# Substitutions in a nanobody directed at a halobacterial PilT domain protein

Target, a PilT domain protein from Halobacteria: MTGSPDRPTVLDTSVLSNFAHVDRIELLDDLPRLATVEAVRTELDAGIETHSYLERAVVALDDDIPVISPSPAAQEVEQHLLKRLDPGEAQALAVADVRNGTIVTDDGDARSIARNRDVPLTGSIGVLVRFVEDDVMSVEDADRYLKRWIDEAGFRSPARDIETFLDE

Starting nanobody (VHH): EVQLVESGGGLVQTGGSLRLSCTASGSISEFYGMGWYRQVPGTQYELVAGIFDGLGPAYEDSVKGRFTISRDNAKNTLYLQMNSLKPEDTGMYYCAGGSDDVSPDSWGQGTQVTVSS

Here is the predicted structure of the unmutated complex.
């Protein structure tokens, strides 16, 4: 029995927060080799007092979403990344890098570092697009969630309509 | 500060084609989101086409199938191939990019595209 997926899709805090905000954490189970990291769990726990909806994300980490403990190799990468990134981002990216996985983050610095290290990446919009293309989510729902993120959670997007990002 | 310079605009008849180019003073591989924006009279900028890390090319609905965005990191250039142009495509086109793919912080001065009937 393997405890953690090979080539994981590693979620950071912002992505989990966004899906908790719209109460659709359960959809993340459709991502291949889904995982997160211990530092992200710590950040979510810390945020519950301010944003009670994050409790659903923490419950999902207890029940459904694997939480990876970084290997010594990942810890070495993580320590270097902590110079520029928040703890959750640094650990998530380090694990994705060492395990040849994908980082899912909306943070500009994390994305920049992932690109420079040839770590595949996507973000919250990319997840919505994938779910629409895989018939997991309707275009109407994806559009509504993007607008809620922009209007209610301060999410910044280059376009307000999800259809801008869809290949039709 | 990276400077962006657009070129390739002009006057063209309906059905014609133009290719816009945006050349950067620095490496565009440091930009994680770049795009072409259009300013309509009296309004905000609208994204026409963009390349963003982790996503395929993004296009405004009105230009899908007619416009193609591409990026050449070796030449530090972003391109917009505009085919089957319509009078509605007329406008000032701006190249923009930034370190955050959701909010450009570097803008060109714009290039005018005018499509005559």
């Amino acid at each position: 029995m393997t405890g953690s997926p090979d080539r994981p899709t590693v979620l950071d805090t912002s992505v989990l927060s966004n899906f908790a905000h719209v109460d659709r954490i359960e959809l993340l189970d459709d991502l291949p080799r889904l995982a997160t990291v211990e530092a992200v769990r710590t950040e979510l726990d810390a945020g519950i007092e301010t944003h009670s909806y994050l409790e659903r994300a923490v419950v999902a980490l207890d029940d459904d979403i694997p939480v990876i403990s970084p290997s010594p190799a990942a810890q070495e990468v993580e320590q270097h990344l902590l110079k520029r990134l928040d703890p959750g981002e640094a650990q998530a990216l380090a694990v994705a890098d060492v395990r040849n996985g994908t980082i899912v983050t909306d943070d500009g610095d994390a994305r920049s570092i992932a690109r420079n290290r040839d770590v595949p990446l996507t973000g919250s919009i990319g997840v919505l697009v994938r779910f629409v293309e895989d018939d997991v989510m309707s275009v109407e729902d994806a559009d509504r969630y993007l607008k809620r993120w922009i209007d209610e959670a301060g999410f910044r997007s280059p376009a307000r309509d999800i259809e801008t990002f869809l290949d039709e | 500060e990276v400077q962006l310079v657009e070129s390739g605009g002009g006057l063209v008849q309906t059905g014609g084609s133009l290719r816009l180019s945006c050349t950067a003073s620095g490496s565009i591989s440091e930009f994680y989101g770049m795009g072409w924006y259009r300013q309509v009279p009296g309004t905000q900028y609208e994204l026409v086409a963009g390349i963003f890390d982790g996503l395929g090319p993004a296009y405004e609905d009105s230009v899908k199938g007619r416009f193609t965005i591409s990026r050449d990191n070796a030449k530090n250039t972003l391109y917009l191939q505009m085919n089957s142009l319509k009078p509605e495509d007329t406008g000032m086109y701006y190249c923009a990019g930034g370190s955050d793919d959701v909010s450009p912080d570097s803008w060109g001065q714009g290039t005018q595209v005018t499509v005559s009937s």

The site comprised a helical face of the target bearing Arg111, Ser112 and Arg115, a stretch around Leu121 and Thr122, and a largely hydrophobic patch of Ile125, Pro158 and Phe165, flanked by Arg156 and Thr164. Residues are numbered sequentially along each chain, not by an antibody scheme. All structures were modeled, so every effect on binding is a prediction rather than a measurement.

## The helical face and the hydrophobic patch

The first mutant, Tyr32Trp in CDR1, was about as likely to bind as the starting design, by the model. Tyrosine had hydrogen-bonded to the target's Ser112 and lain against Ser112 and Arg115, whereas tryptophan rested on Pro158. The new nonpolar contact may have offset those losses. The starting design remained the running best.

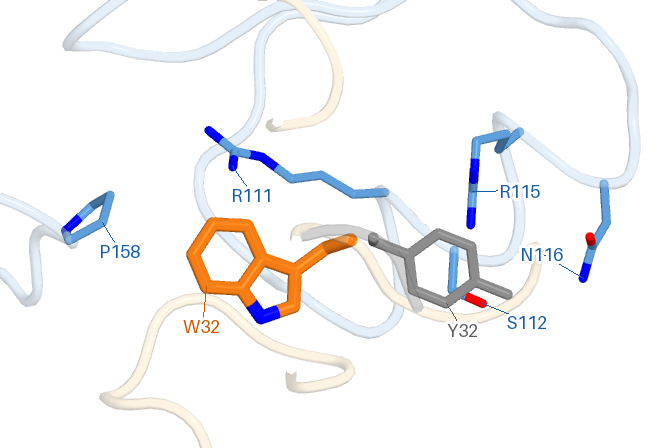
Tyr32Trp, with the old side chain in gray, the new one in orange and target residues, including Ser112, Arg115 and Pro158, in blue. Throughout, dashed lines are the polar contacts of just the one model drawn; the text goes by what most predictions agree on, which may be fewer bonds.

Combining Leu55Asn in CDR2 with Val102Phe in CDR3 made binding far less likely in the model. Leu55 had covered the target's Ile125 and Phe165, and Val102 had lain along Arg156, Ser157 and Pro158. The mutant could not be placed reliably and was discarded. A polar amide would be expected to suit the hydrophobic patch poorly, but the two effects were not separated.

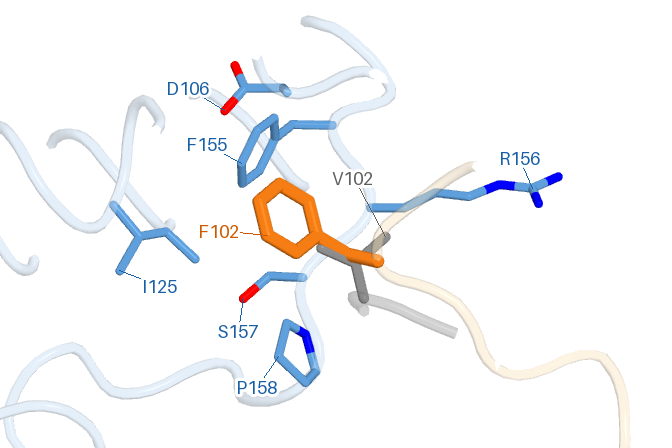
Val102Phe near the target's Ile125, Arg156, Ser157 and Pro158.

Phe52Tyr in CDR2 lowered the predicted likelihood of binding and was also dropped. The phenylalanine had sat against the target's Pro158. With tyrosine the binding geometry was uncertain, so a poor fit of the added hydroxyl on this nonpolar surface was only a possible explanation.

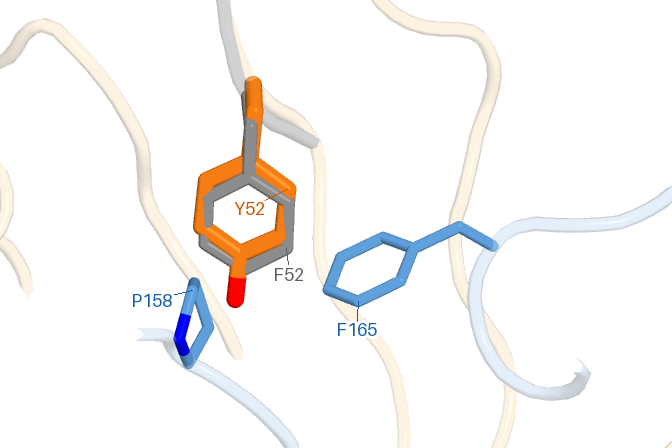
Phe52Tyr beside the target's Pro158 and Phe165.

## Around the target's arginines

A mutant carrying Gly54Glu in CDR2 and Ser103Glu in CDR3 was more likely to bind, by the model, and became the running best. Gly54 had offered only a backbone hydrogen bond to the target's Thr122. Glu54 also bonded to Thr122, lay against it and Leu121, and formed a salt bridge with Arg111. Glu103 merely grazed Arg156, to which the serine had hydrogen-bonded, and the binder's Ser29 and Asp53 lost backbone bonds to Arg115 and Arg111, respectively. Added negative charge plausibly suited this arginine-rich surface, although the substitutions were tested together.

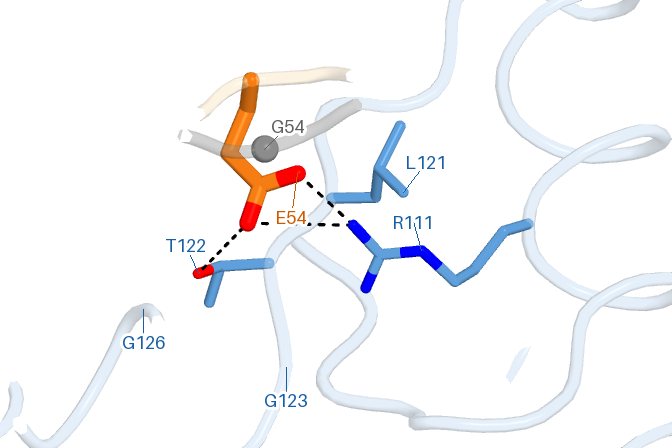
Gly54Glu among the target's Arg111, Leu121 and Thr122.

Tyr32Asn together with Val102Phe raised the modeled likelihood of binding, and both were carried forward. In the running best, Tyr32 had leaned on the target's Arg111; the smaller asparagine hydrogen-bonded to Ser112 and Arg115. Phe102 exchanged the valine's contact with Arg156 for Ile125 and Pro158, natural partners for an aromatic ring. The binder's Asp101 regained a salt bridge with Arg111, while Asp53 no longer lay against Arg115. Neither substitution could be credited alone, but the tolerance of Phe102 here pointed to Leu55Asn as the likelier cause of the earlier decline.

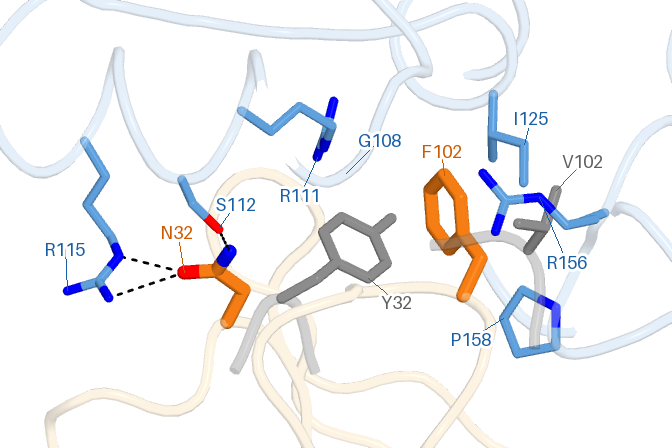
Val102Phe and Tyr32Asn, with the target's Ile125, Pro158, Ser112 and Arg115.

Asp101Met in CDR3 left the predicted chance of binding essentially unchanged and was not kept. Methionine lay along the target's Arg111 in place of the aspartate's salt bridge. Elsewhere, the binder's Glu30 hydrogen-bonded to Asn116, Asn32 bonded to the Gly108 backbone, and Asp53 met Arg111. These additions may have compensated for the missing charge.

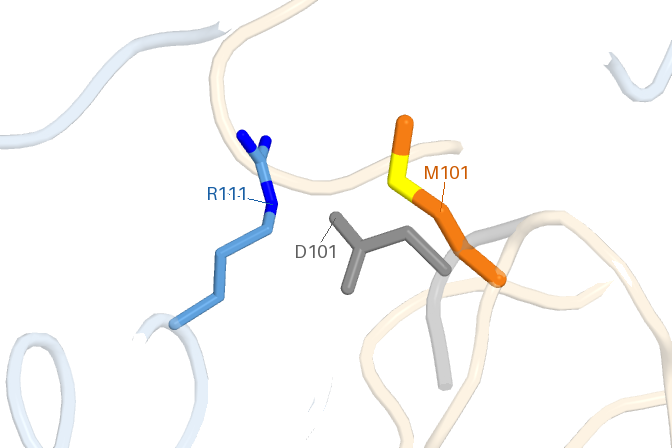
Asp101Met next to the target's Arg111.

## CDR2 along Thr164 and Thr122

By the model, Tyr59Gly was much less likely to bind than the running best, and it was rejected. The backbone hydrogen bond from position 59 to the target's Thr164 survived. The binder's Asp101 lost its salt bridge with Arg111, while Asn32 and Phe102 came against that arginine. These shifts did not clearly explain so large a decline; glycine may have loosened the strand that presents CDR2.

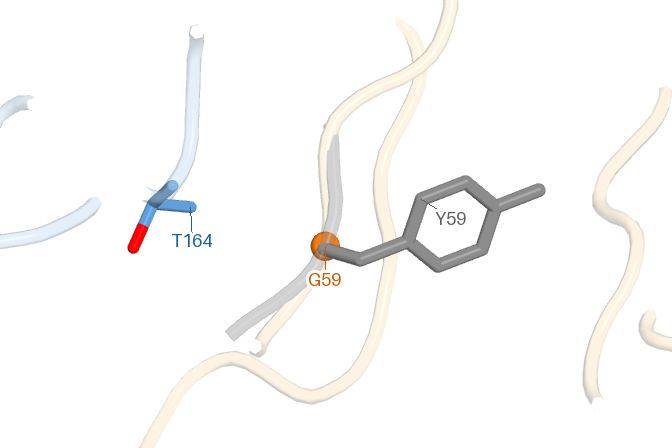
Tyr59Gly alongside the target's Thr164.

The neighboring substitution, Ala58Leu, also made modeled binding far less likely and was set aside. Alanine had fitted against the target's Thr164 and Phe165, and with leucine no dependable arrangement emerged. The space there may accommodate little more than a methyl group.

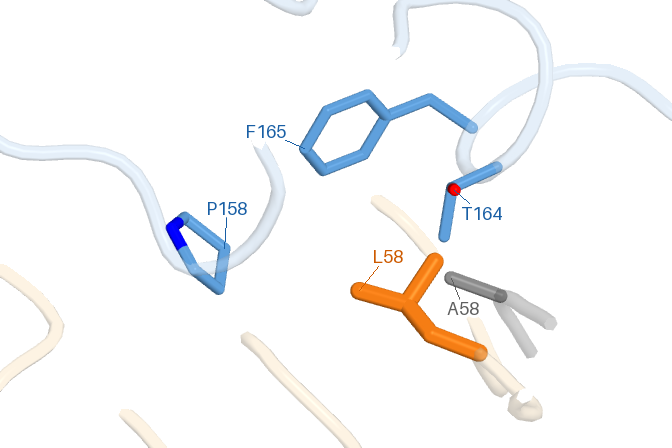
Ala58Leu near the target's Pro158, Thr164 and Phe165.

With Glu54Ala, the predicted likelihood of binding fell sharply, so glutamate stayed. Alanine still touched the target's Thr122 but could not form the salt bridge with Arg111. New contacts from the binder's Ser29 to Arg115, Asn32 to Gly108 and Phe102 to Ser157 did not compensate. This suggested that the carboxylate was important.

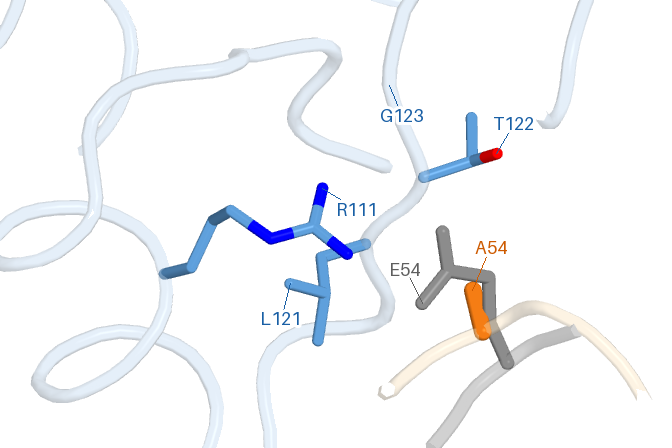
Glu54Ala with the target's Arg111, Leu121 and Thr122.

## Polar contacts of CDR3 and CDR2

The double mutant Asp101Thr with Glu103Gln was neither more nor less likely to bind, by the model, and the running best stood. Thr101 replaced the salt bridge to the target's Arg111 with a hydrogen bond. Gln103 did the same at Arg156, which Glu103 had come to pair with in the running best, and stayed in close contact with it. The binder's Asn32 also settled against Ser112. Neutral polar groups therefore appeared adequate at these CDR3 positions.

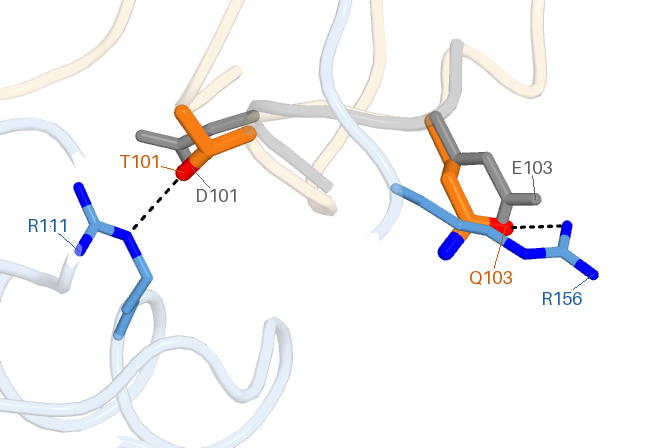
Glu103Gln and Asp101Thr with the target's Arg156 and Arg111.

Glu54Gln was far less likely to bind in the model and was not retained. Glutamine hydrogen-bonded to the target's Arg111 and lay against Leu121 and Thr122, and the binder's Ser29, Asn32 and Leu55 gained contacts with Arg115, Arg111 and Val129, respectively. Because glutamine nearly matches glutamate in shape, the decline implicated the lost charge. An exchange tolerated in CDR3 was thus costly here.

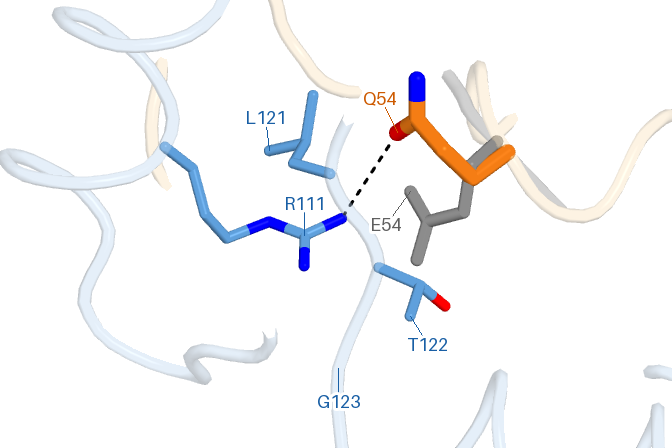
Glu54Gln facing the target's Arg111, Leu121 and Thr122.

Ser99Glu in CDR3 increased the predicted likelihood of binding and gave a new running best. Serine had made a backbone hydrogen bond to the target's Ser112, which the glutamate only brushed. The contacts did not explain the gain, though longer-range attraction to the nearby arginines was possible.

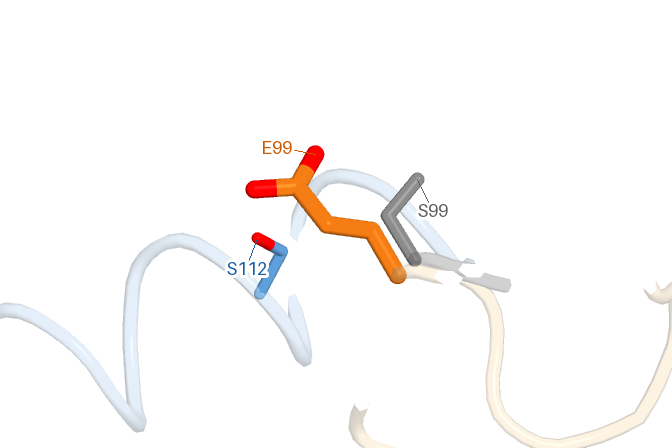
Ser99Glu beside the target's Ser112.

## Nonpolar contacts and the Arg111–Arg115 face

Asn32Leu paired with Ala58Phe made the nanobody much less likely to bind, by the model, and both were discarded. Asn32 had rested on the target's Arg115 and Ala58 on Thr164 and Phe165; the mutant had no well-defined placement. Crowding at position 58 would agree with the Ala58Leu result, leaving the effect of Leu32 unknown.

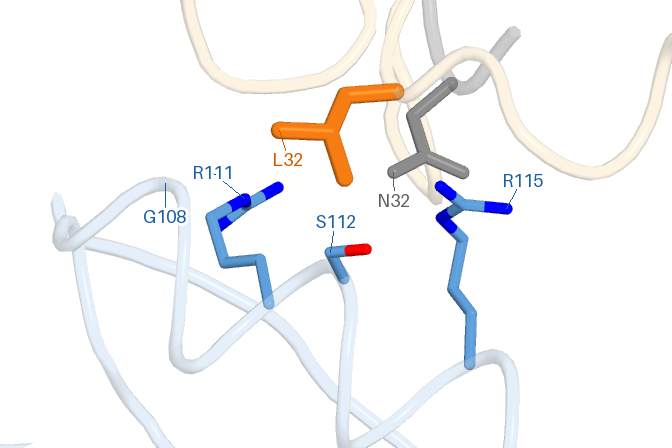
Asn32Leu near the target's Arg111, Ser112 and Arg115.

The model found Leu55Tyr less likely to bind, and leucine was kept. Tyrosine reached the same target residues, Ile125 and Phe165, but the binder's Phe52 and Ala58 both lost contact with Phe165. The larger ring may have held its neighbors away from the patch.

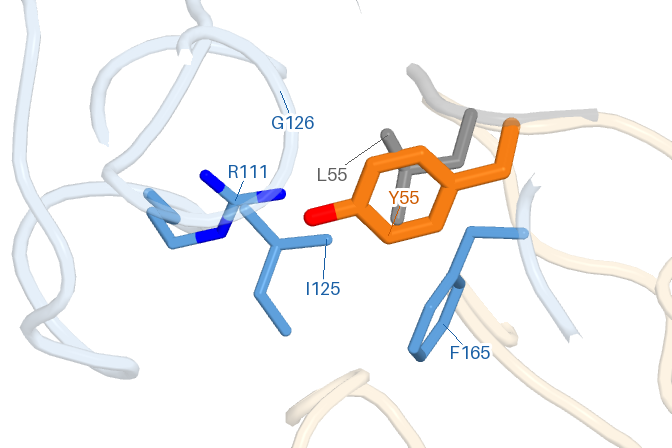
Leu55Tyr against the target's Ile125 and Phe165.

Binding became more likely in the model with Asp101Glu, which joined the running best. Aspartate had formed a salt bridge with the target's Arg111, whereas glutamate, longer by a methylene, bridged both Arg111 and Arg115. The binder's Phe102 lost contact with Ile125. Since neutral residues had been tolerated at position 101, the benefit probably came from reaching Arg115 as well.

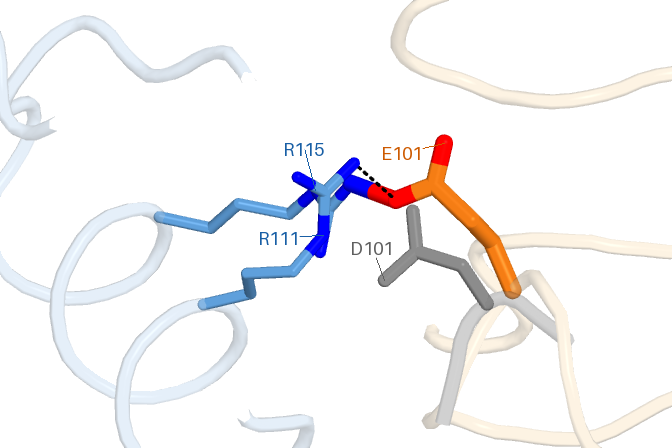
Asp101Glu with the target's Arg111 and Arg115.

Glu54Tyr combined with Glu99Asp greatly reduced the predicted likelihood of binding, and neither was adopted. Tyr54 spread across the target's Arg111, Leu121, Thr122, Gly123 and Gly126 but lacked the salt bridge to Arg111 and the hydrogen bond to Thr122. Glu99 had by then been modeled hydrogen-bonding to Ser112, while the shorter aspartate only skimmed Gly108. The binder's Glu101 lost its bridge to Arg115, and Asn32 shifted from Arg115 toward Gly108 and Ser112, although the Glu30 backbone bonded to Arg115. The decline matched the other replacements of Glu54, but Asp99 may have contributed.

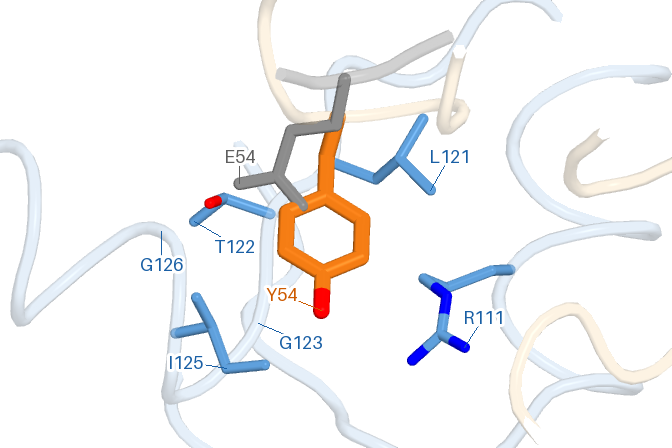
Glu54Tyr over the target's Arg111, Leu121, Thr122, Gly123 and Gly126.

## The complete interface

The best design overall carried Tyr32Asn, Gly54Glu, Ser99Glu, Asp101Glu, Val102Phe and Ser103Glu. By the model, it was far more likely to bind than the starting nanobody, and its interface was predicted with confidence.

Final nanobody: EVQLVESGGGLVQTGGSLRLSCTASGSISEFNGMGWYRQVPGTQYELVAGIFDELGPAYEDSVKGRFTISRDNAKNTLYLQMNSLKPEDTGMYYCAGGEDEFEPDSWGQGTQVTVSS

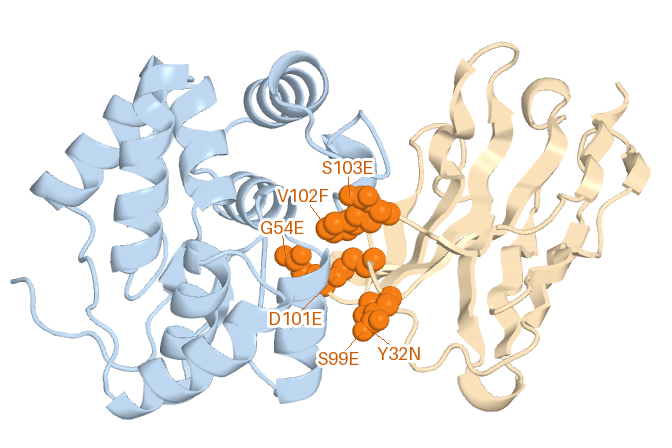
The final complex, with the target in pale blue, the binder in pale orange and side chains that differ from the start as orange spheres.

The predictions favored acidic side chains facing the target's arginines. Glutamate at binder position 54, paired with Arg111 and bonded to Thr122, was the clearest preference. Glu101 reached Arg111 and Arg115, Asp53 paired with Arg115, and Glu99 was favored near Ser112. Position 103, at Arg156, appeared to accept a neutral polar residue, and position 32 accommodated asparagine or an aromatic ring.

On the hydrophobic patch, the predictions favored closely fitted nonpolar residues: Leu55 on Ile125 and Phe165, Phe52 and Phe102 on Pro158, and a small Ala58 against Thr164 and Phe165, with Tyr59 retained beside it. They argued against replacing Glu54 with a neutral residue, enlarging position 58, placing glycine at 59, introducing tyrosine at 52 or 55, and probably placing a polar residue at 55.